The target is the PIN domain nuclease of a toxin-antitoxin system from Actinomycetes.

Target sequence: MSASPGTARLLLDTHVLLWWAQDSDELADDLKERIDTELEVYVSAATMWELSIKAAAGKIDLPDDLAEWAEQSGLRALPIDMTHAVLAGMLPMIHRDPFDRMLVAQALAEKLTLVTRDRFIQKYDVPILEA

Starting minibinder sequence: DDDDDDDDDDDDERYEIDKRFLIVMFRRIIKLLKRVLDDDDEDDDEKEEQIERILYWIKQALKYLKRFLRRYLQ

Every structure and binding outcome described here comes from computational prediction, not from measurement.

The first mutant carries R20→T and I29→L, both in the binder's first helix, and predicted affinity rises. The short threonine rests against target Q22, as the arginine did. I29 only grazed target Q72, while L29 also comes near S73 and G74, and binder V24 picks up target W69. Leucine may fit this spot better, but these small shifts do not show which mutation matters. Both are kept, and this mutant becomes the incumbent, the design to beat.

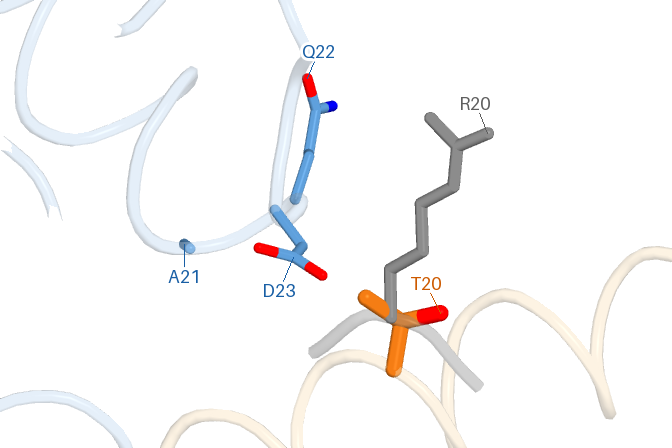
R20→T beside target A21, Q22 and D23, with the old side chain in gray, the new one in orange and target residues in blue. Only one of the repeated predictions is pictured each time, with dashes for its possible hydrogen bonds; some don't hold up in repeat predictions, and the text doesn't count them.

With E13→H, F21→Y, L29→A and Y64→F, computed binding goes down sharply, and the binder can no longer be placed reliably. In the incumbent, F21 lies against target A21, P63 and W69, a largely nonpolar patch where an added hydroxyl could be costly. The other three positions make only marginal contact, though alanine at 29 also removes hydrophobic bulk. No single cause can be identified, and the incumbent stays.

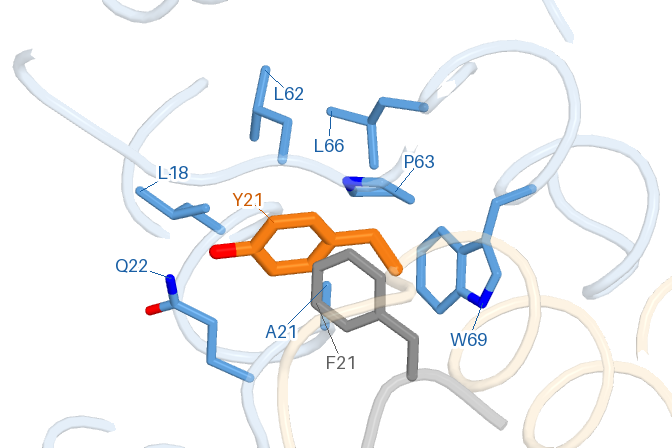
F21→Y, overlaid on the incumbent's pose, among target A21, P63, L66 and W69.

R14→L with F21→W is predicted to be harmless, though no improvement. The larger ring retains the phenylalanine's partners and also reaches target L18, Q22, L62 and L66. Meanwhile, L14 gives up a hydrogen bond to the backbone of target L62 and leans on D61 instead. The patch seems to have room for a bigger aromatic, but more contact does not automatically make a better design. Neither mutation is kept.

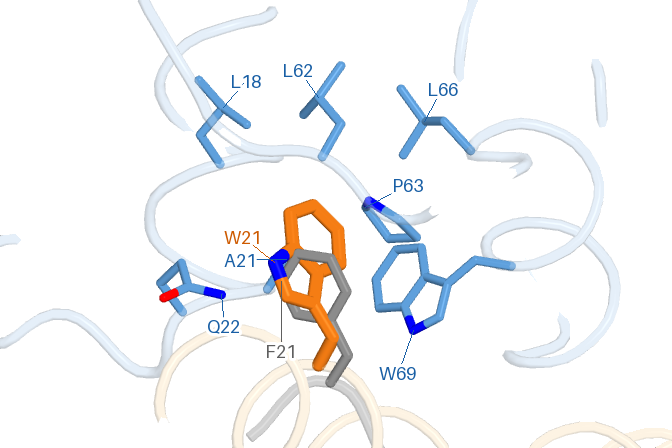
F21→W among target L18, A21, Q22, L62, P63, L66 and W69.

A mutant combining V24→Y, E46→M, Q50→L and R71→L is expected to be a much weaker binder, with no dependable docked structure. The three positions in the second helix have little or no contact with the target. V24, however, nestles among target W20, A21, D23 and W69. A tyrosine probably overfills that space, although the other mutations could contribute. The incumbent stands.

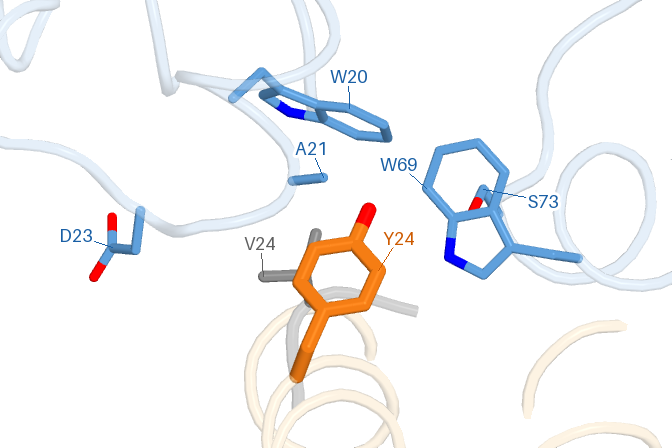
V24→Y with target W20, A21, D23, W69 and S73.

Next come I17→V, F21→R, R28→S and R35→M. Predicted affinity falls steeply, and the binding geometry becomes uncertain. Binder R28 normally lays its long side chain against target W20, D36, V41 and L75 and hydrogen-bonds to the backbone of I35, E38, S73 and G74. Serine is far too short to do the same. The mutant also puts a charge into F21's nonpolar patch and removes R35's polar links to target T37 and E38. With several plausible causes of failure, it is discarded.

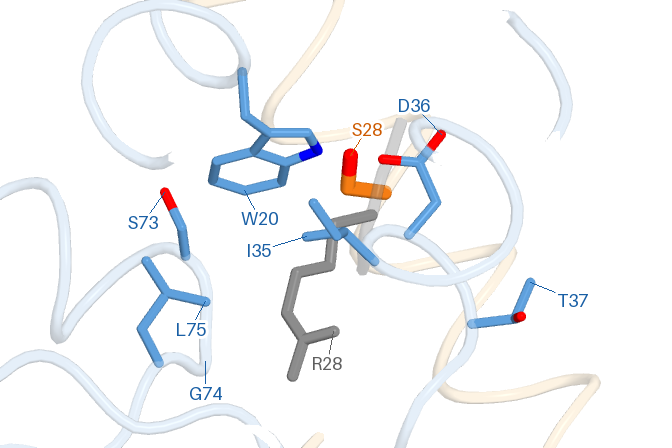
R28→S, overlaid on the incumbent's pose, with target W20, I35, D36, S73, G74 and L75.

W57→L and Y64→R, both in the second helix, are predicted to be helpful. Y64 only skimmed the target, whereas R64 forms a salt bridge with target D65, lies along W69 and hydrogen-bonds to Q72. Binder R67 also pairs with D65, and position 57 moves its contact from target G74 to Q72. Arginine plausibly suits a place where acidic and aromatic residues meet, though the leucine may share the credit. This is the new incumbent.

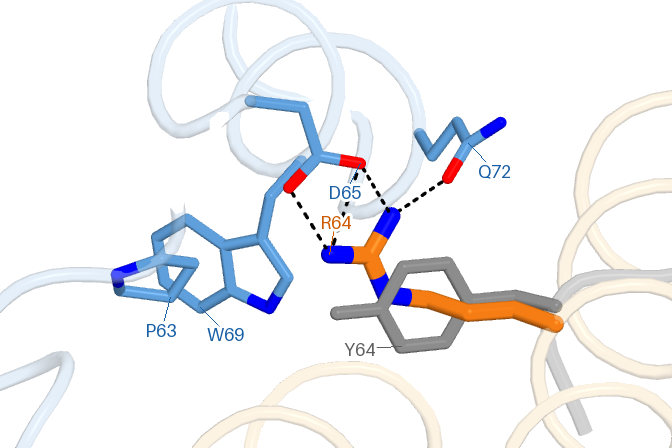
Y64→R near target P63, D65, W69 and Q72.

T20→V with L29→H leaves predicted affinity about the same. Valine, similar in shape to threonine, still meets target Q22, so the hydroxyl appears dispensable. H29 keeps the leucine's contact with target S73 and adds a hydrogen bond to the backbone of Q72. Elsewhere, binder R64 loses its salt bridge to target D65, so gains and losses may cancel. The incumbent is retained.

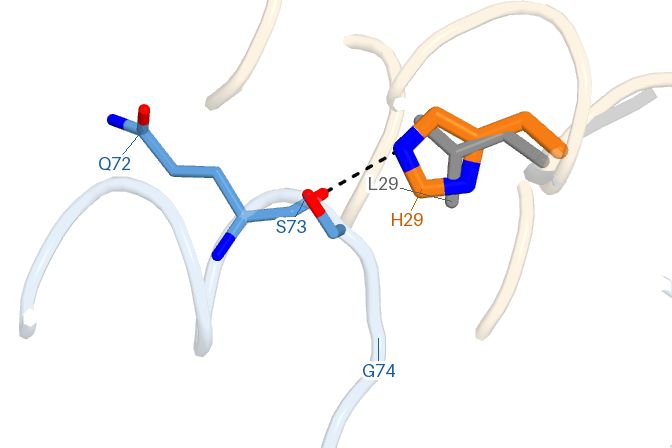
L29→H beside target Q72, S73 and G74.

For D3→G, E13→I, L22→I and K59→E, computed binding hardly moves. Binder positions 3 and 59 have no lasting contact with the target, and position 22 brushes target W69 with either side chain. Isoleucine at 13 replaces a like-charge encounter with target D61 by a simple contact. That looks attractive on paper, but no net benefit appears, and the mutations are dropped.

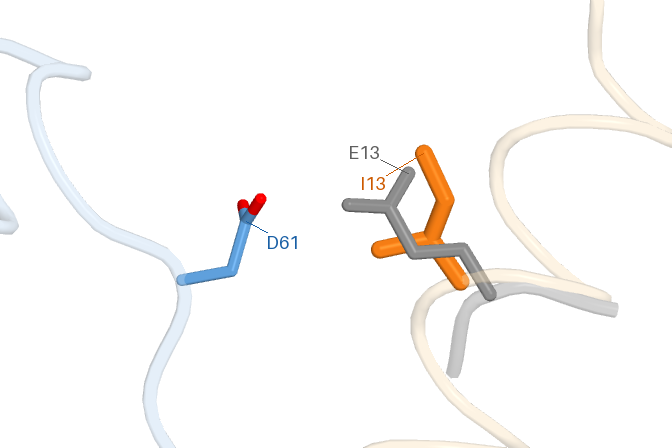
E13→I next to target D61.

The pair R28→N and R35→L is predicted to be very harmful, leaving no trustworthy model of the complex. Asparagine can donate hydrogen bonds, but it probably cannot span the gap between the target backbone around I35 and that around G74, as R28 does. Leucine also lacks the donor that R35 offers to the backbone of target T37. The incumbent keeps both arginines.

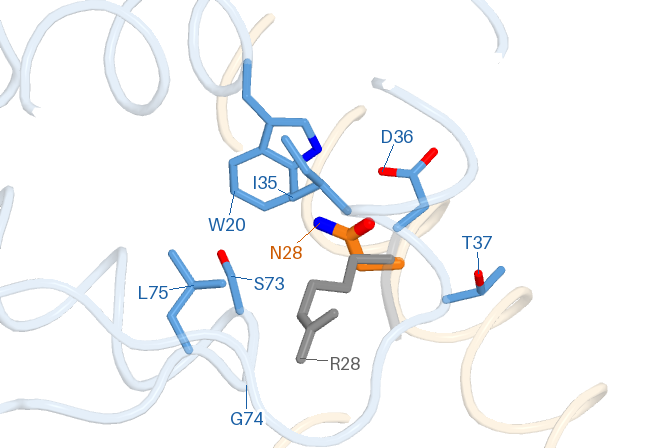
R28→N, overlaid on the incumbent's pose, with target W20, I35, D36, T37, S73 and G74.

D9→E and T20→R give essentially unchanged predicted affinity. Position 9 stays clear of the target, and the restored arginine meets target Q22 just as threonine does. Binder R64 and R67 lose their salt bridges to target D65, while R14 gains one to target D64. The neutral result hints that the first mutant owed more to L29 than to T20, although the surrounding sequence now differs. Nothing is carried forward.

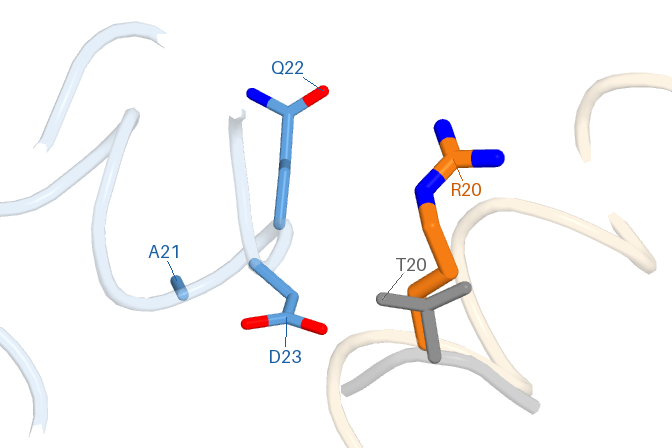
T20→R beside target A21, Q22 and D23.

The mutant with I17→T and M25→G is expected to bind about as well as the incumbent. T17 stays against target D61 and swaps P63 for L62. M25 lay across target W69, Q72 and S73, and glycine leaves only a trace of that contact. The methionine thus seems less important than its position suggests, even though glycine is also a poor helix former. The incumbent remains in place.

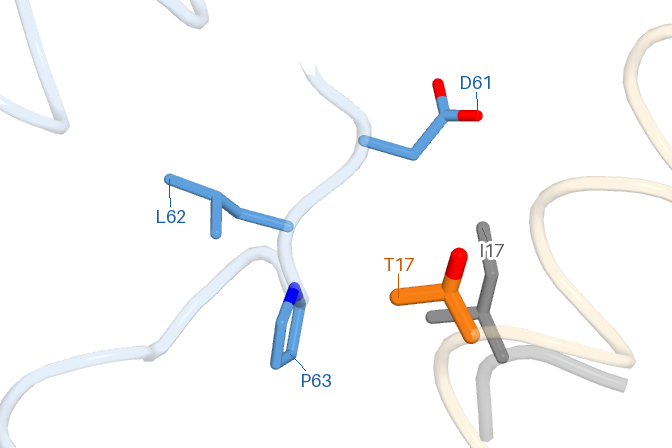
I17→T with target D61, L62 and P63.

When T20→G is paired with F21→Y, predicted affinity is lower. Y21 keeps the phenylalanine's contacts and adds a hydrogen bond to target Q22, while G20 loses touch with that residue. Nearby, binder R14 and I17 let go of target L62 and D61, respectively. Glycine may loosen this stretch of helix, or the hydroxyl may be poorly accommodated despite its new bond. Both mutants containing Y21 have fared badly, but neither tests it alone. This one is rejected.

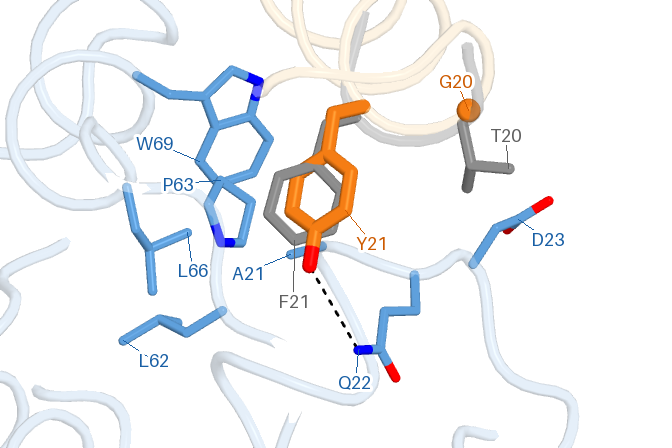
F21→Y and T20→G with target A21, Q22, D23, P63, L66 and W69.

I17→V, M25→N, R27→A and R35→M together send computed binding far down. The binder shifts on the target, and A27 has nothing to replace the arginine's salt bridges to target D23 and D36. M35 touches target T37 and L39 but loses the hydrogen bond to the T37 backbone. V17 makes only faint contact, and N25 hydrogen-bonds to target S73. Since positions 17 and 25 have tolerated other changes, the lost arginines are the likelier cause. The incumbent holds.

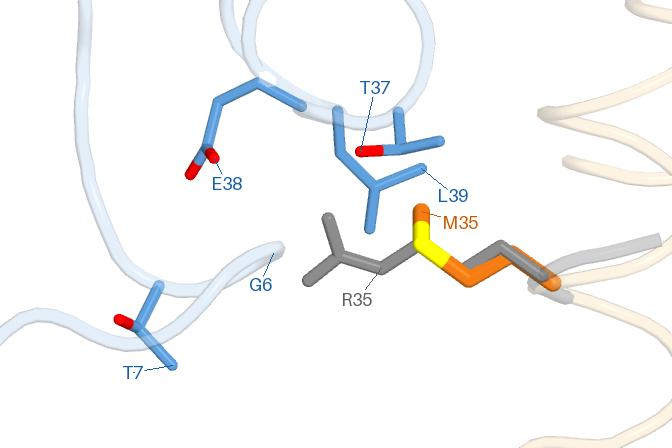
R35→M near target G6, T7, T37, E38 and L39.

With R28→G and L29→Y, predicted affinity is far lower, and the binder finds no convincing position. Glycine removes the whole side chain that lay against target W20, D36 and L75, along with its hydrogen bonds to the target backbone. Tyrosine could crowd target S73, but histidine was tolerated at 29, so suspicion falls mainly on position 28. Neither mutation is adopted.

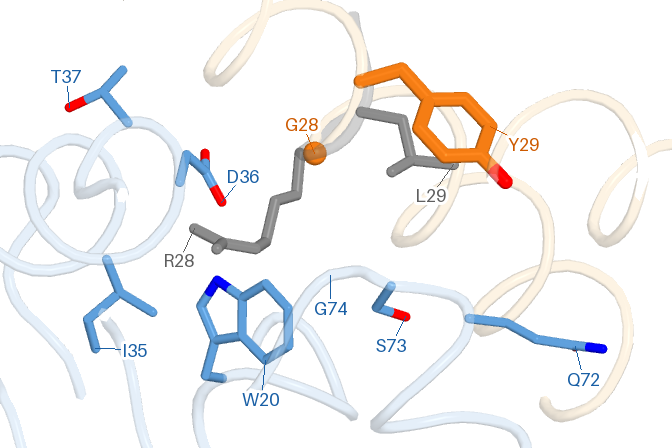
R28→G and L29→Y, overlaid on the incumbent's pose, with target W20, I35, D36, Q72, S73 and G74.

The combination of E13→K, R28→T, V36→M and L57→R is expected to be a far weaker binder, and its placement is unresolved. Lysine at 13 could in principle complement target D61, but any such benefit does not rescue the mutant. V36 was only just in reach of target L39, and L57 touched Q72. The most substantial loss is probably R28, whose reach and charge threonine cannot supply. The incumbent is unchanged.

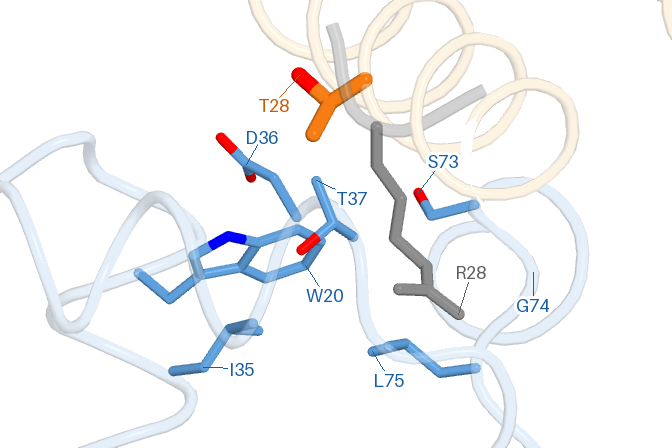
R28→T, overlaid on the incumbent's pose, with target W20, I35, D36, S73, G74 and L75.

F21→I with R28→I makes predicted affinity fall a long way, and no reliable complex emerges. At 21, a branched side chain replaces the flat ring that sat against target A21, P63, L66 and W69. At 28, isoleucine might preserve some contact with target W20 and L75, but its side chain cannot form hydrogen bonds. Either loss could be decisive, and both mutations are set aside.

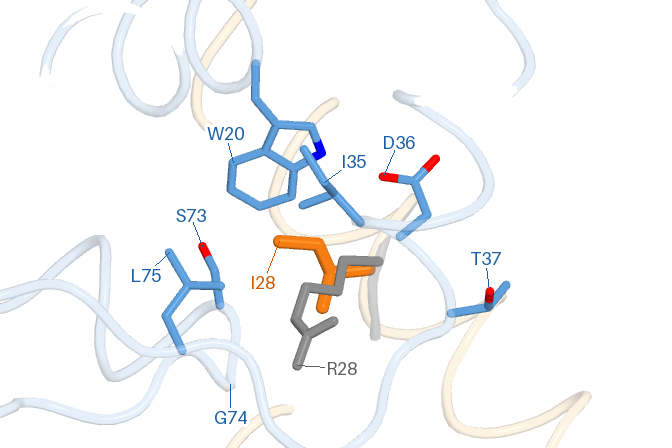
R28→I, overlaid on the incumbent's pose, with target W20, I35, D36, S73, G74 and L75.

I17→Y and R28→Y are together predicted to be severely harmful, with the binder's location left in doubt. Tyrosine at 17 may be too bulky beside target D61 and P63. At 28 it offers length, but a rigid ring with a hydroxyl is a poor substitute for a flexible chain ending in a charged guanidinium group. Size alone apparently does not satisfy the target backbone here, and the incumbent stays.

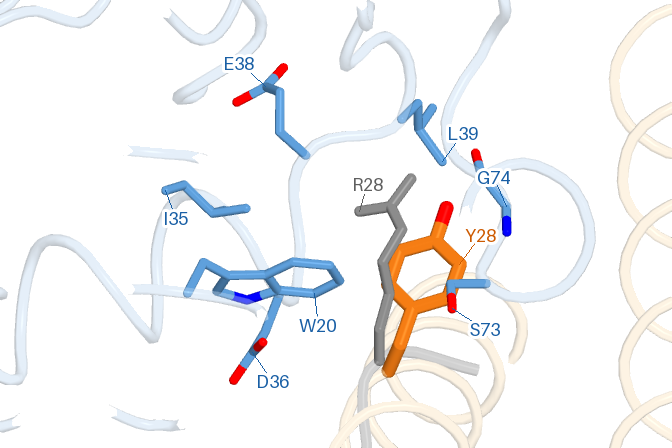
R28→Y, overlaid on the incumbent's pose, with target W20, I35, D36, E38, S73 and G74.

On introducing R14→Q, M25→G, R53→Y and A61→L, computed binding goes up. Q14 preserves the hydrogen bond to the backbone of target L62, G25 again gives up most of the methionine's contact, and position 53 remains off the interface. Binder L61 reaches target Q72, which alanine did not. Binder R64 trades target D65 and Q72 for a salt bridge to E68 and a hydrogen bond to the D64 backbone. The larger leucine may fill space vacated by M25, but no mutation is tested alone. All four enter the new incumbent.

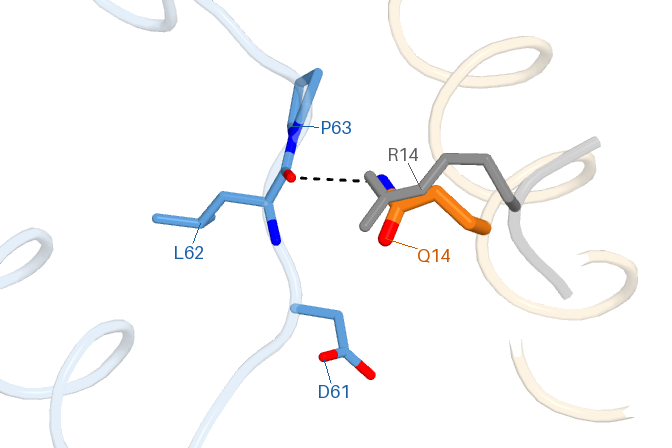
R14→Q beside target D61, L62 and P63.

D18→S with Q50→L gives a lower predicted affinity. The old side chains were only at the fringe of target P63 and L39, respectively, and the new ones make no persistent contact. Binder Q14 and I17 lose target L62, while R64 regains target D65 and Q72. Similar rearrangements have been harmless before, so the contacts do not clearly explain the decline. The incumbent is kept.

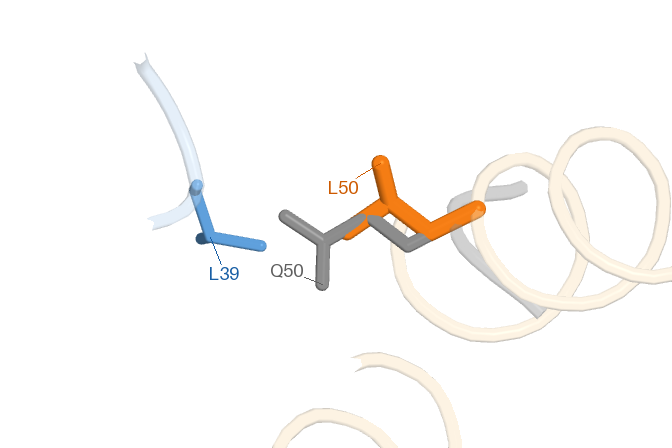
Q50→L near target L39.

The best design overall is therefore the one carrying R14→Q, R20→T, M25→G, I29→L, R53→Y, W57→L, A61→L and Y64→R. Its modelled interface is confident, and it is expected to be a much stronger binder than the starting design.

Final sequence: DDDDDDDDDDDDEQYEIDKTFLIVGFRRLIKLLKRVLDDDDEDDDEKEEQIEYILYLIKQLLKRLKRFLRRYLQ

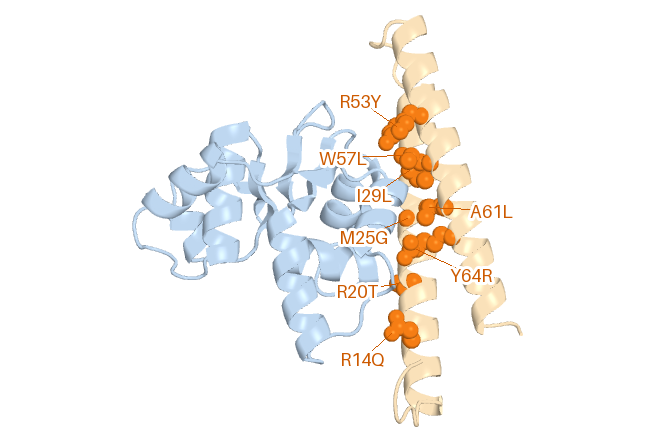
The whole final complex, with the target in pale blue, the binder in pale orange and side chains that differ from the start as orange spheres.

Above all, the predictions favor arginine at binder position 28, lying against target W20 and L75 and hydrogen-bonding to the backbone of I35, D36, E38, S73 and G74. Every mutant that replaces it fares far worse, although each also carries other mutations. They favor phenylalanine or tryptophan at 21, against target P63, L66 and W69, and a compact valine at 24, beside target W20 and A21. Positive side chains at 27 and 31 complement target D23, E33 and D36. Next to them, binder L32 covers target T37 and L39, and R35 offers a hydrogen bond to the target backbone.

In the second helix, the predictions favor arginine at 64, near target W69 and the acidic D65 and E68, and leucine at 61 against target Q72, though each arrived with other changes. Binder positions 13, 14, 17, 20, 25 and 29 accept more than one kind of side chain. The changes to avoid, on this computed evidence, are replacing R28, stripping the arginines from 27 and 35, putting a bulky ring at 24, and using tyrosine or a nonaromatic residue at 21.